# An antibody Fv against TFB5

The target is general transcription and DNA repair factor IIH subunit TFB5, from Eurotiomycetidae.

Target sequence: MPRAVRGLLIECDPSIKAMILKYDEERHDYIVEDLDDENHLVIKESQLQSLKARLDQDLDEKIMQLDDSESE

Starting Fv, numbered sequentially along each chain: VH: EVQLVESGGGLMRPGGSLKLSCAASGFTFSDADMSWVRQTPEKRLEWVAYIISKGILKYYADTEKGRFTISRDNAKNTLYLQLSSLKIEDTAMYYCVRSIGDGPTLGYWGQGTSVTVSS VL: DIKMTQSPSSMYASLGERVTFTCKASQDISSSVSWFQQRPGKSPKTLIYRASNFLDGVPSRFSGSGSGQDYSLTISSLEYEDMGVYFCLQDKSLPLTFGGGTKLELK

Predicted starting complex, target first:
């Protein structure tokens, strides 16, 4: 019997949603419900800060890689 | 010194749309989470929406209709709130608020911009 | 949603008096409470966050206390500039929710 988990409806761009979906594939730690809307996702409220940190790190690393490429 | 200056409020009919702006200065805008908070004519404070510093995650107090959209332009140091399908109960003073730290804890408040919706 | 209750809705005090505002949460908020002052005709100003941490420039006559569901803001010696409305807010859980406010008037 599935348990109801308090979810937090977030809005994000489709590329960010795709990243969150990929993060969730490992252990299903983040997502309560994937709505039929490319800009919305229901995440576990308890995982909000962890998700922010993970997204922030991955996006910062991509920016750093682009900067290195341009300097050549 | 932190400064937050809202603009774009006005008198609207029900069903209309309006975009509020908040010009930020005196801090690194791109490092700060931001919120919109409104104060009704009865003086009750209501949190409206929150956006993290990179702008990639957004949270709304009213999720049922999607009538409001928070956004930011970190290159212009500006926070936005798009109000759509306005109702009389949306009449309020709208404040731009900078968070304290890395979360939604409310810190520094702007001057406010007034939105009045009446038929 | 966590409900924040402030009462009374208004109170009267004389200059120099100790004034205490109270705020009750509908559940344990683990000191995730902030206090705001709104002077007449002005925008709100944050005084205290996380129950007892001050923003810069807040006079030392203000103090915050409490735990669990019950929180207080105290002005040790009331000054004329302290007139206005005082609000509490919880940020333990989204959505953020405010108390209804307590208006402080001078006798």
């Amino acid at each position: 019997m599935p348990r109801a988990v308090r979810g937090l409806l977030i809005e994000c761009d489709p590329s960010i949603k795709a990243m969150i979906l990929k993060y969730d594939e490992e252990r299903h730690d983040y997502i309560v419900e994937d709505l039929d809307d490319e800009n919305h996702l229901v995440i576990k409220e308890s995982q909000l800060q962890s998700l922010k940190a993970r997204l922030d790190q991955d996006l910062d690393e991509k920016i750093m890689q682009l900067d290195d490429s341009e300097s050549e | 010194e932190v400064q937050l200056v809202e603009s774009g409020g006005g008198l609207m009919r029900p069903g209309g749309s309006l975009k509020l702006s908040c010009a930020a200065s005196g801090f690194t805008f791109s490092d700060a989470d931001m919120s919109w908070v409104r104060q009704t004519p009865e003086k009750r404070l209501e949190w409206v929406a929150y956006i993290i510093s990179k702008g990639i995650l957004k949270y709304y107090a009213d999720t049922e209709k999607g009538r409001f959209t928070i956004s930011r332009d970190n290159a212009k140091n500006t926070l936005y709130l798009q109000l759509s399908s306005l109702k009389i109960e949306d009449t309020a003073m709208y404040y731009c608020v900078r968070s304290i730290g890395d979360g939604p804890t409310l810190g520094y408040w702007g001057q406010g911009t007034s939105v009045t919706v009446s038929s | 949603d966590i409900k924040m209750t402030q009462s009374p809705s208004s109170m009267y005090a004389s200059l120099g008096e100790r004034v205490t505002f109270t705020c009750k949460a509908s559940q344990d908020i683990s000191s995730s409470v902030s206090w705001f002052q709104q002077r007449p005709g002005k925008s709100p100003k944050t005084l205290i966050y996380r129950a007892s941490n001050f923003l810069d420039g807040v006079p030392s006559r203000f103090s915050g206390s409490g735990s669990g569901q019950d929180y207080s803001l105290t002005i040790s010696s009331l000054e004329y500039e302290d007139m206005g409305v005082y609000f509490c807010l919880q940020d333990k859980s989204l959505p953020l929710t405010f108390g209804g406010g307590t208006k402080l008037e001078l006798k």

Nothing here was tested at the bench, and all structures and effects on binding are a model's predictions.

## CDR-H2 and CDR-H3

Trial 1 made VH Ser53→Glu in CDR-H2, where the serine had no consistent contact with the target. The variant was predicted to bind worse, and the starting design remained the parent. No reliable pose emerged, but the target's Asp56 lay nearby and may have repelled the new carboxylate.

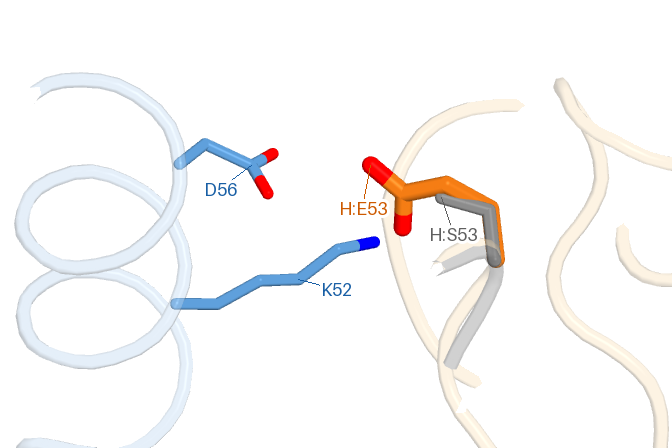
VH Ser53→Glu, with the old side chain in gray, the new one in orange and target Lys52 and Asp56 in blue. Dashes in these pictures mark polar contacts in a single prediction; the description keeps to bonds found in a majority of the models.

Trial 2 combined VH Leu57→Ile + VH Asp102→Asn. The leucine, in CDR-H2, rested against the target's Leu55, and the aspartate, in CDR-H3, formed a salt bridge with its Lys52. The pair gave a predicted gain and became the parent. VH Ile57 reached target Ile10 as well as Leu55, while VH Asn102 held Lys52 by a hydrogen bond. VL Ser93 also gained a hydrogen bond to target Arg6, and VH Tyr59 lost touch with target Ile10 and Leu48. Better hydrophobic packing may have helped, but neither substitution can be credited alone.

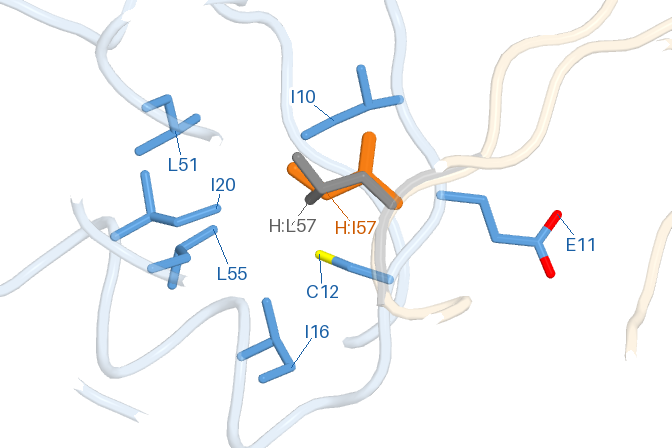
VH Leu57→Ile, with target residues including Ile10, Leu51 and Leu55.

In trial 3, VH Asn102→Arg replaced that hydrogen-bonding partner of target Lys52. The predicted loss was large, and the asparagine stayed. The arginine formed a salt bridge with target Asp56 instead, which probably could not make up for leaving Lys52 and placing a bulky positive group beside it.

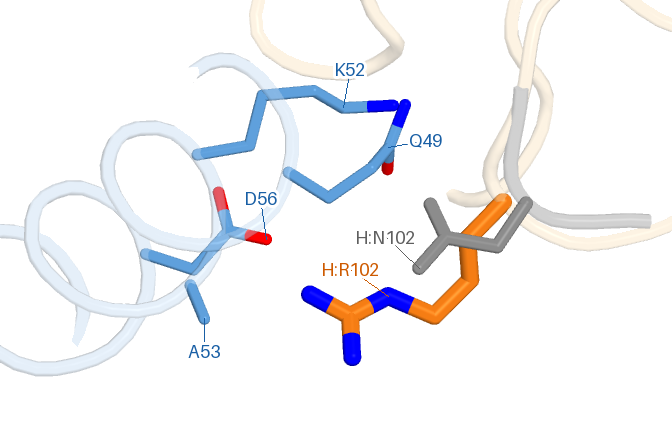
VH Asn102→Arg, with target Gln49, Lys52, Ala53 and Asp56.

## The target's hydrophobic surface

Trial 4, VH Tyr59→Lys, changed a CDR-H2 ring that lay against Leu8 and Leu9 on a target strand. It came out far behind in the prediction and was dropped. The complex could not be modelled with confidence, perhaps because a charged amine is costly to bury against leucines.

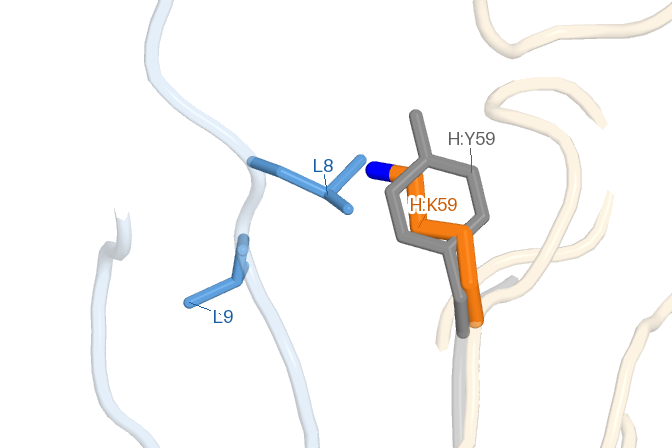
VH Tyr59→Lys, with target Leu8 and Leu9.

Trial 5 was VH Ile56→Ala, at a CDR-H2 position touching the target's helical residues Ile16 and Leu55. This design was superior by the score and became the parent. The alanine kept only Ile16, but neighboring VH Ile57 now also reached target Leu48 and Leu51. VH Lys54 lost its contacts with target Leu59 and Asp60, and VL Asp1 its salt bridge with target Arg6. Trimming the side chain seems to have let the loop seat VH Ile57 more deeply.

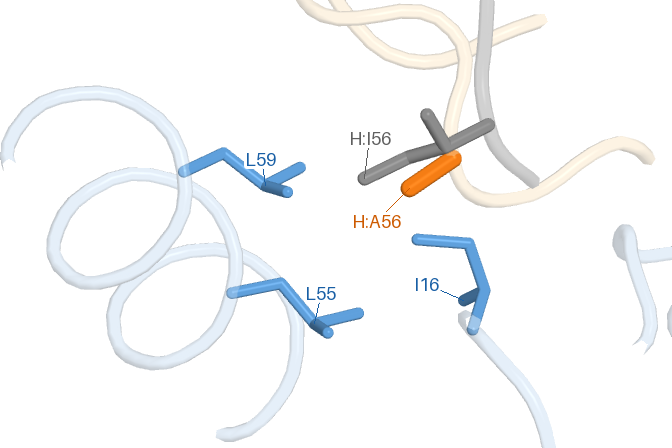
VH Ile56→Ala, with target Ile16, Leu55 and Leu59.

Trial 6 introduced VL Leu94→Ile in CDR-L3. The leucine touched target Leu8 and made backbone hydrogen bonds to target Arg6 and Glu45. The result was a predicted loss, so the leucine was retained. Isoleucine preserved all those contacts. Elsewhere, VH Ile57 lost target Leu48, VH Tyr59 picked it up, and VH Lys54 regained target Asp60. These exchanges do not clearly explain the loss.

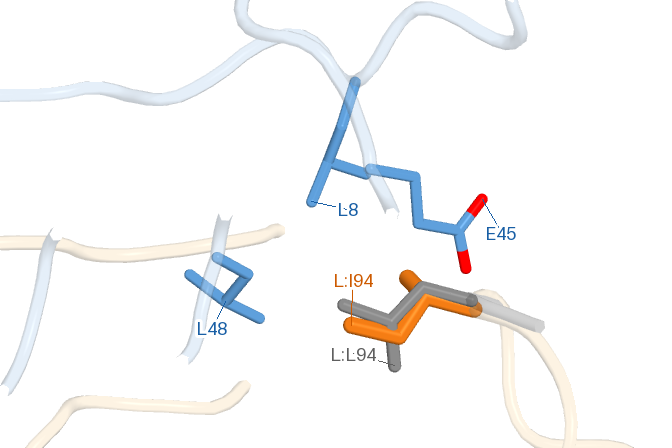
VL Leu94→Ile, with target Leu8, Glu45 and Leu48.

In trial 7, VH Ile57→His replaced the side chain nestled among target Ile10, Leu48, Leu51 and Leu55. The variant was predicted to bind far worse and was discarded. It had no dependable pose. A flat, polar imidazole is presumably a poor fit for this aliphatic pocket.

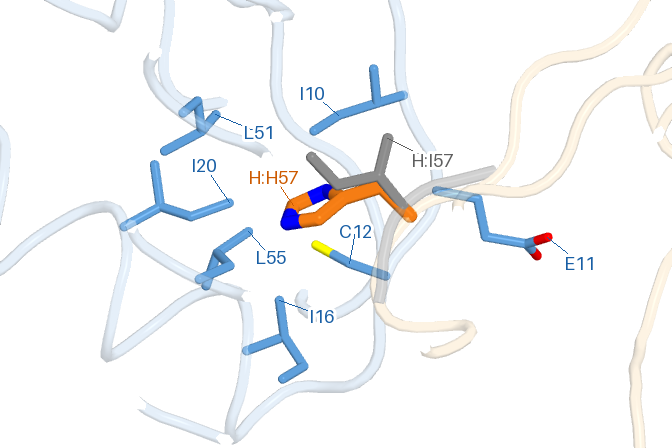
VH Ile57→His, laid onto the parent's pose, with target residues including Ile10, Leu51 and Leu55.

Trial 8, VH Ala56→Gly, removed the methyl group that touched target Ile16. It came out behind in the prediction, and alanine stayed. Glycine only grazed target Glu11, Cys12 and Ile16, and VL Leu94 lost its backbone hydrogen bond to target Arg6. Alanine may be the useful compromise, small enough to avoid crowding yet still offering some packing and backbone restraint.

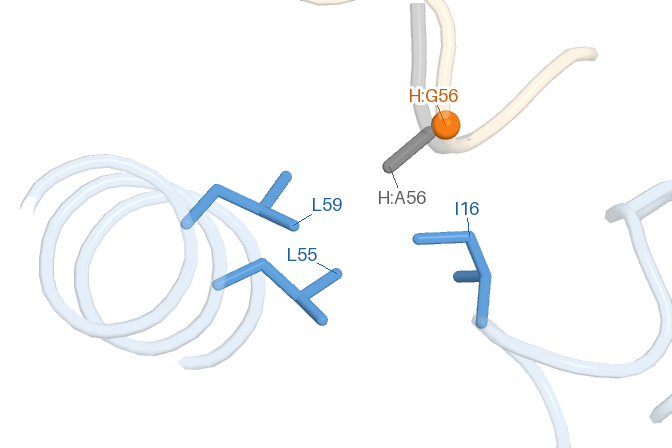
VH Ala56→Gly, with target Ile16, Leu55 and Leu59.

## CDR-H2 along the helix and strand

Trial 9 made VH Ser53→Asn, the serine having by now acquired a hydrogen bond to target Asp56. A predicted gain made this the new parent. Asparagine kept the bond, and VH Lys54 recovered both its packing against target Leu59 and its salt bridge with Asp60. A neutral amide can donate to Asp56 without the repulsion expected of glutamate, and it may have positioned the adjacent lysine better.

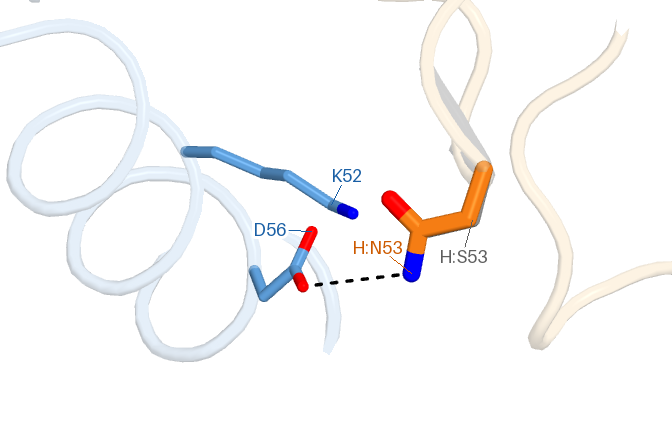
VH Ser53→Asn, with target Lys52 and Asp56.

Trial 10, VH Tyr59→Ile, returned to the ring lying against target Leu8 and Leu9. The variant was predicted to bind better and was carried forward. Isoleucine gave up Leu9 but touched target Leu8, Ile10 and Leu48, sharing some of the surface used by VH Ile57. Taken with the lysine result, this suggests a site that favors nonpolar character and suits a compact, branched side chain better than a ring.

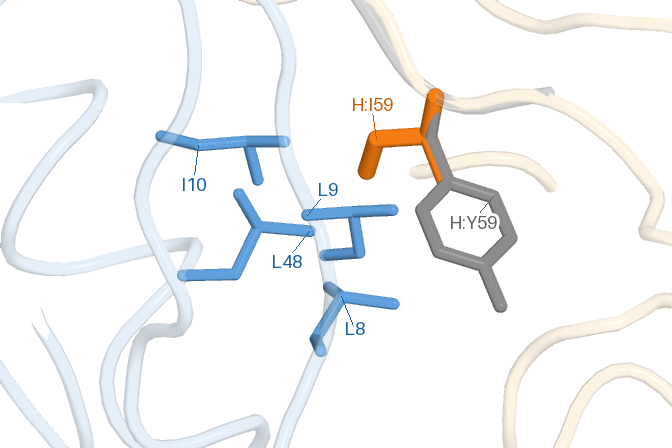
VH Tyr59→Ile, with target Leu8, Leu9, Ile10 and Leu48.

## Around the target's Lys52

Trial 11 was VH Asp33→Tyr, at the CDR-H1 residue that formed a salt bridge with target Lys52. It was far inferior by the score, and the parent stood. The model found no trustworthy pose. Either the missing charge or the added bulk could have been responsible.

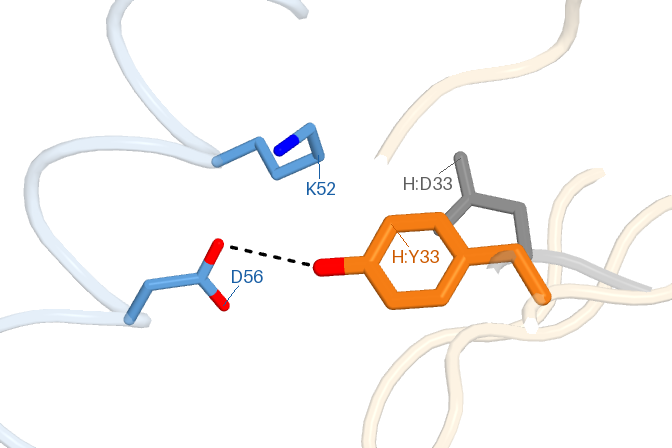
VH Asp33→Tyr, with target Lys52 and Asp56.

In trial 12, VH Ile52→Thr altered a CDR-H2 side chain that leaned against target Lys52. Predicted binding was essentially unchanged, and the isoleucine was kept. Threonine made the same contact, although VH Asn102 lost a backbone hydrogen bond to target Gln49. A smaller β-branched residue apparently sufficed to flank the lysine.

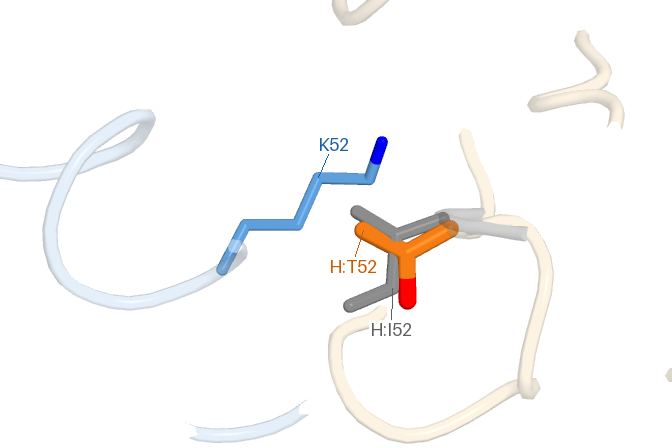
VH Ile52→Thr, with target Lys52.

Trial 13 made VH Gly103→Asp in CDR-H3, where the glycine just brushed target Gln49 and Lys52. It came out about level in the prediction and was not adopted. The aspartate only skimmed Gln49 and formed no salt bridge with Lys52, so its charge probably had little to act on.

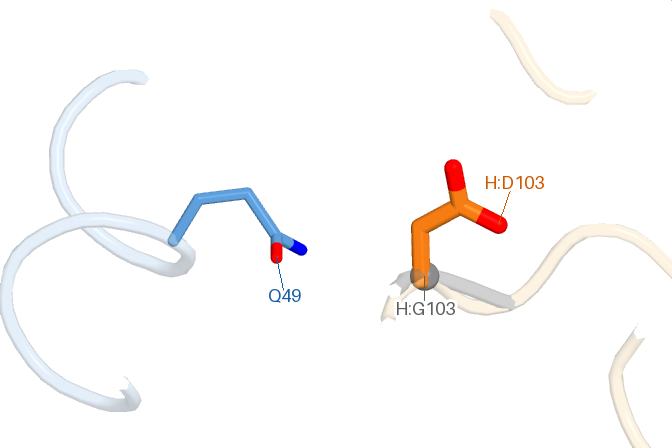
VH Gly103→Asp, with target Gln49.

## The edges of the site

Trial 14, VL Ser93→Asp, changed a CDR-L3 residue that now had only glancing contact with target Arg6 and Glu45. There was no clear predicted gain or loss, and serine stayed. The aspartate lay against Arg6 and formed a salt bridge with it, but also sat close to Glu45. Attraction and repulsion may have cancelled.

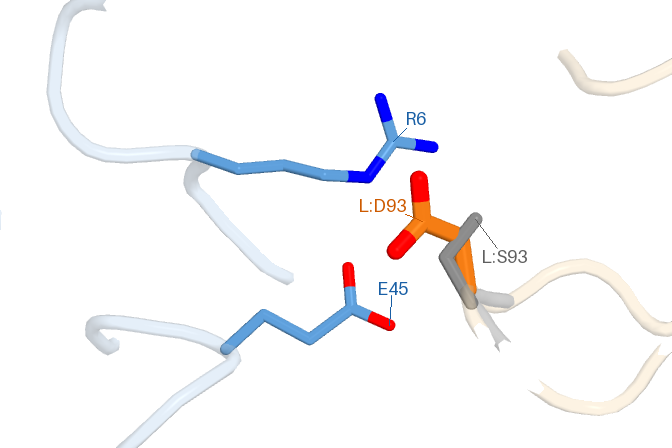
VL Ser93→Asp, with target Arg6 and Glu45.

Trial 15 was VH Lys54→Asn, at the CDR-H2 lysine that touched target Leu59 and paired with Asp60. The variant was predicted to bind about as well as the parent, which was retained. Asparagine kept the Leu59 contact and traded the salt bridge for a hydrogen bond to target Asp56. One polar contact seemed to serve as well as the other.

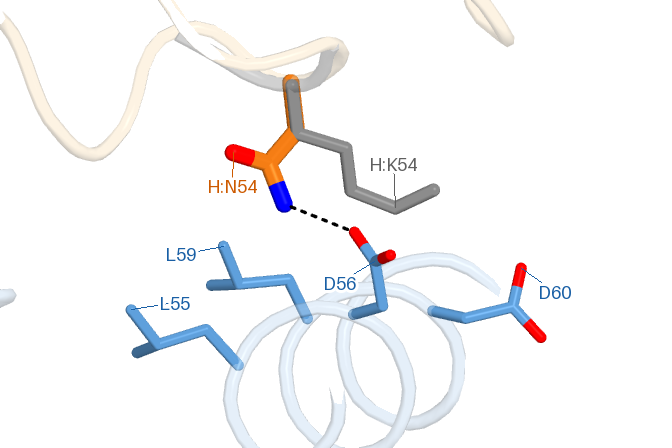
VH Lys54→Asn, with target Leu55, Asp56, Leu59 and Asp60.

## CDR-H1 and CDR-H2

In trial 16, VH Asp33→Leu again replaced the salt-bridge partner of target Lys52. A large predicted loss followed, and the aspartate stayed. Leucine lay against the lysine, VH Asn53 gained a hydrogen bond to it, and VL Ser93 gained one to target Arg6, yet these did not compensate. Since leucine is much closer to aspartate in size than tyrosine is, the missing charge was the likelier cause of both losses.

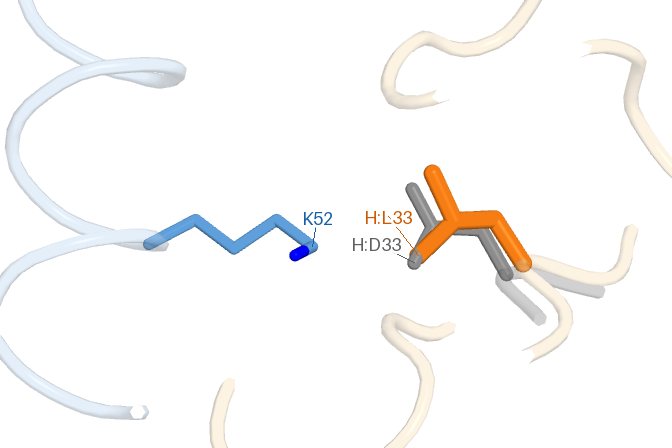
VH Asp33→Leu, with target Lys52.

Trial 17 combined VH Asp33→Tyr + VH Ile57→His, changing both the partner of target Lys52 and the occupant of the pocket formed by target Ile10, Leu48, Leu51 and Leu55. The pair came out far behind in the prediction and was set aside. As with each substitution alone, no convincing pose was found, and there was no sign that one offset the other.

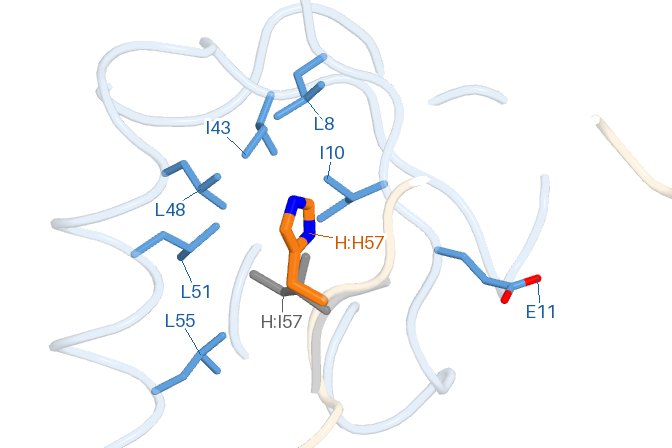
VH Ile57→His from the double variant, laid onto the parent's pose, with target residues including Ile10, Leu48, Leu51 and Leu55.

## The whole interface

The best design was the parent established in trial 10, carrying VH Ser53→Asn + VH Ile56→Ala + VH Leu57→Ile + VH Tyr59→Ile + VH Asp102→Asn. It was predicted to bind far better than the starting Fv, and its interface was modelled with confidence.

Final sequence: VH: EVQLVESGGGLMRPGGSLKLSCAASGFTFSDADMSWVRQTPEKRLEWVAYIINKGAIKIYADTEKGRFTISRDNAKNTLYLQLSSLKIEDTAMYYCVRSIGNGPTLGYWGQGTSVTVSS VL: DIKMTQSPSSMYASLGERVTFTCKASQDISSSVSWFQQRPGKSPKTLIYRASNFLDGVPSRFSGSGSGQDYSLTISSLEYEDMGVYFCLQDKSLPLTFGGGTKLELK

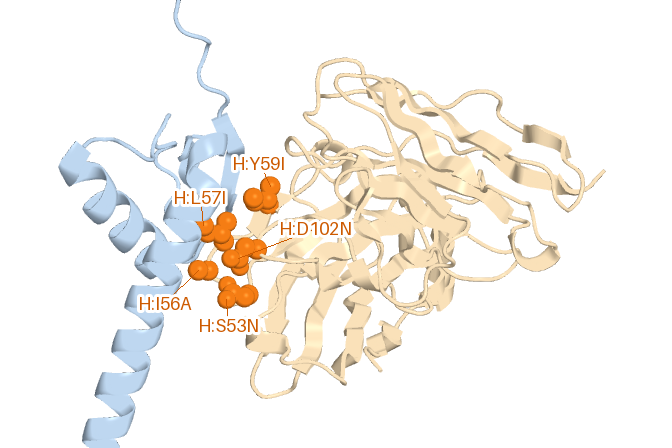
The final complex, with the target in pale blue, the Fv in pale orange and the side chains that differ from the start as orange spheres.

The predictions favor a binder that fills the hydrophobic surface between the target's strand and helix while satisfying its Lys52. Branched aliphatic side chains suited the first job, with VH Ile57 among target Ile10, Leu48, Leu51 and Leu55, and VH Ile59 against target Leu8, Ile10 and Leu48. Beside them, VH position 56 did best with alanine. For Lys52, the predictions favor a carboxylate at VH position 33, with the neutral VH Asn102 as a further partner. Target Asp56 was well served by a neutral donor, VH Asn53.

VL Leu94, against target Leu8, was preferred to isoleucine. VH Lys58 and VH Tyr60 held target Glu11 by hydrogen bonds, and VL Asp1 paired with target Arg6, though none of these was varied. VH positions 52, 54 and 103 and VL position 93 each tolerated the substitution tried, without predicted benefit.

The predictions argue against polar or charged side chains at VH positions 57 and 59, glycine or a bulky residue at VH position 56, an acid at VH position 53, arginine at VH position 102, and giving up the charge of VH Asp33. They also favor judging a new salt bridge by its surroundings, since those made by arginine at VH position 102 and aspartate at VL position 93 each came with a like charge nearby and brought no predicted gain.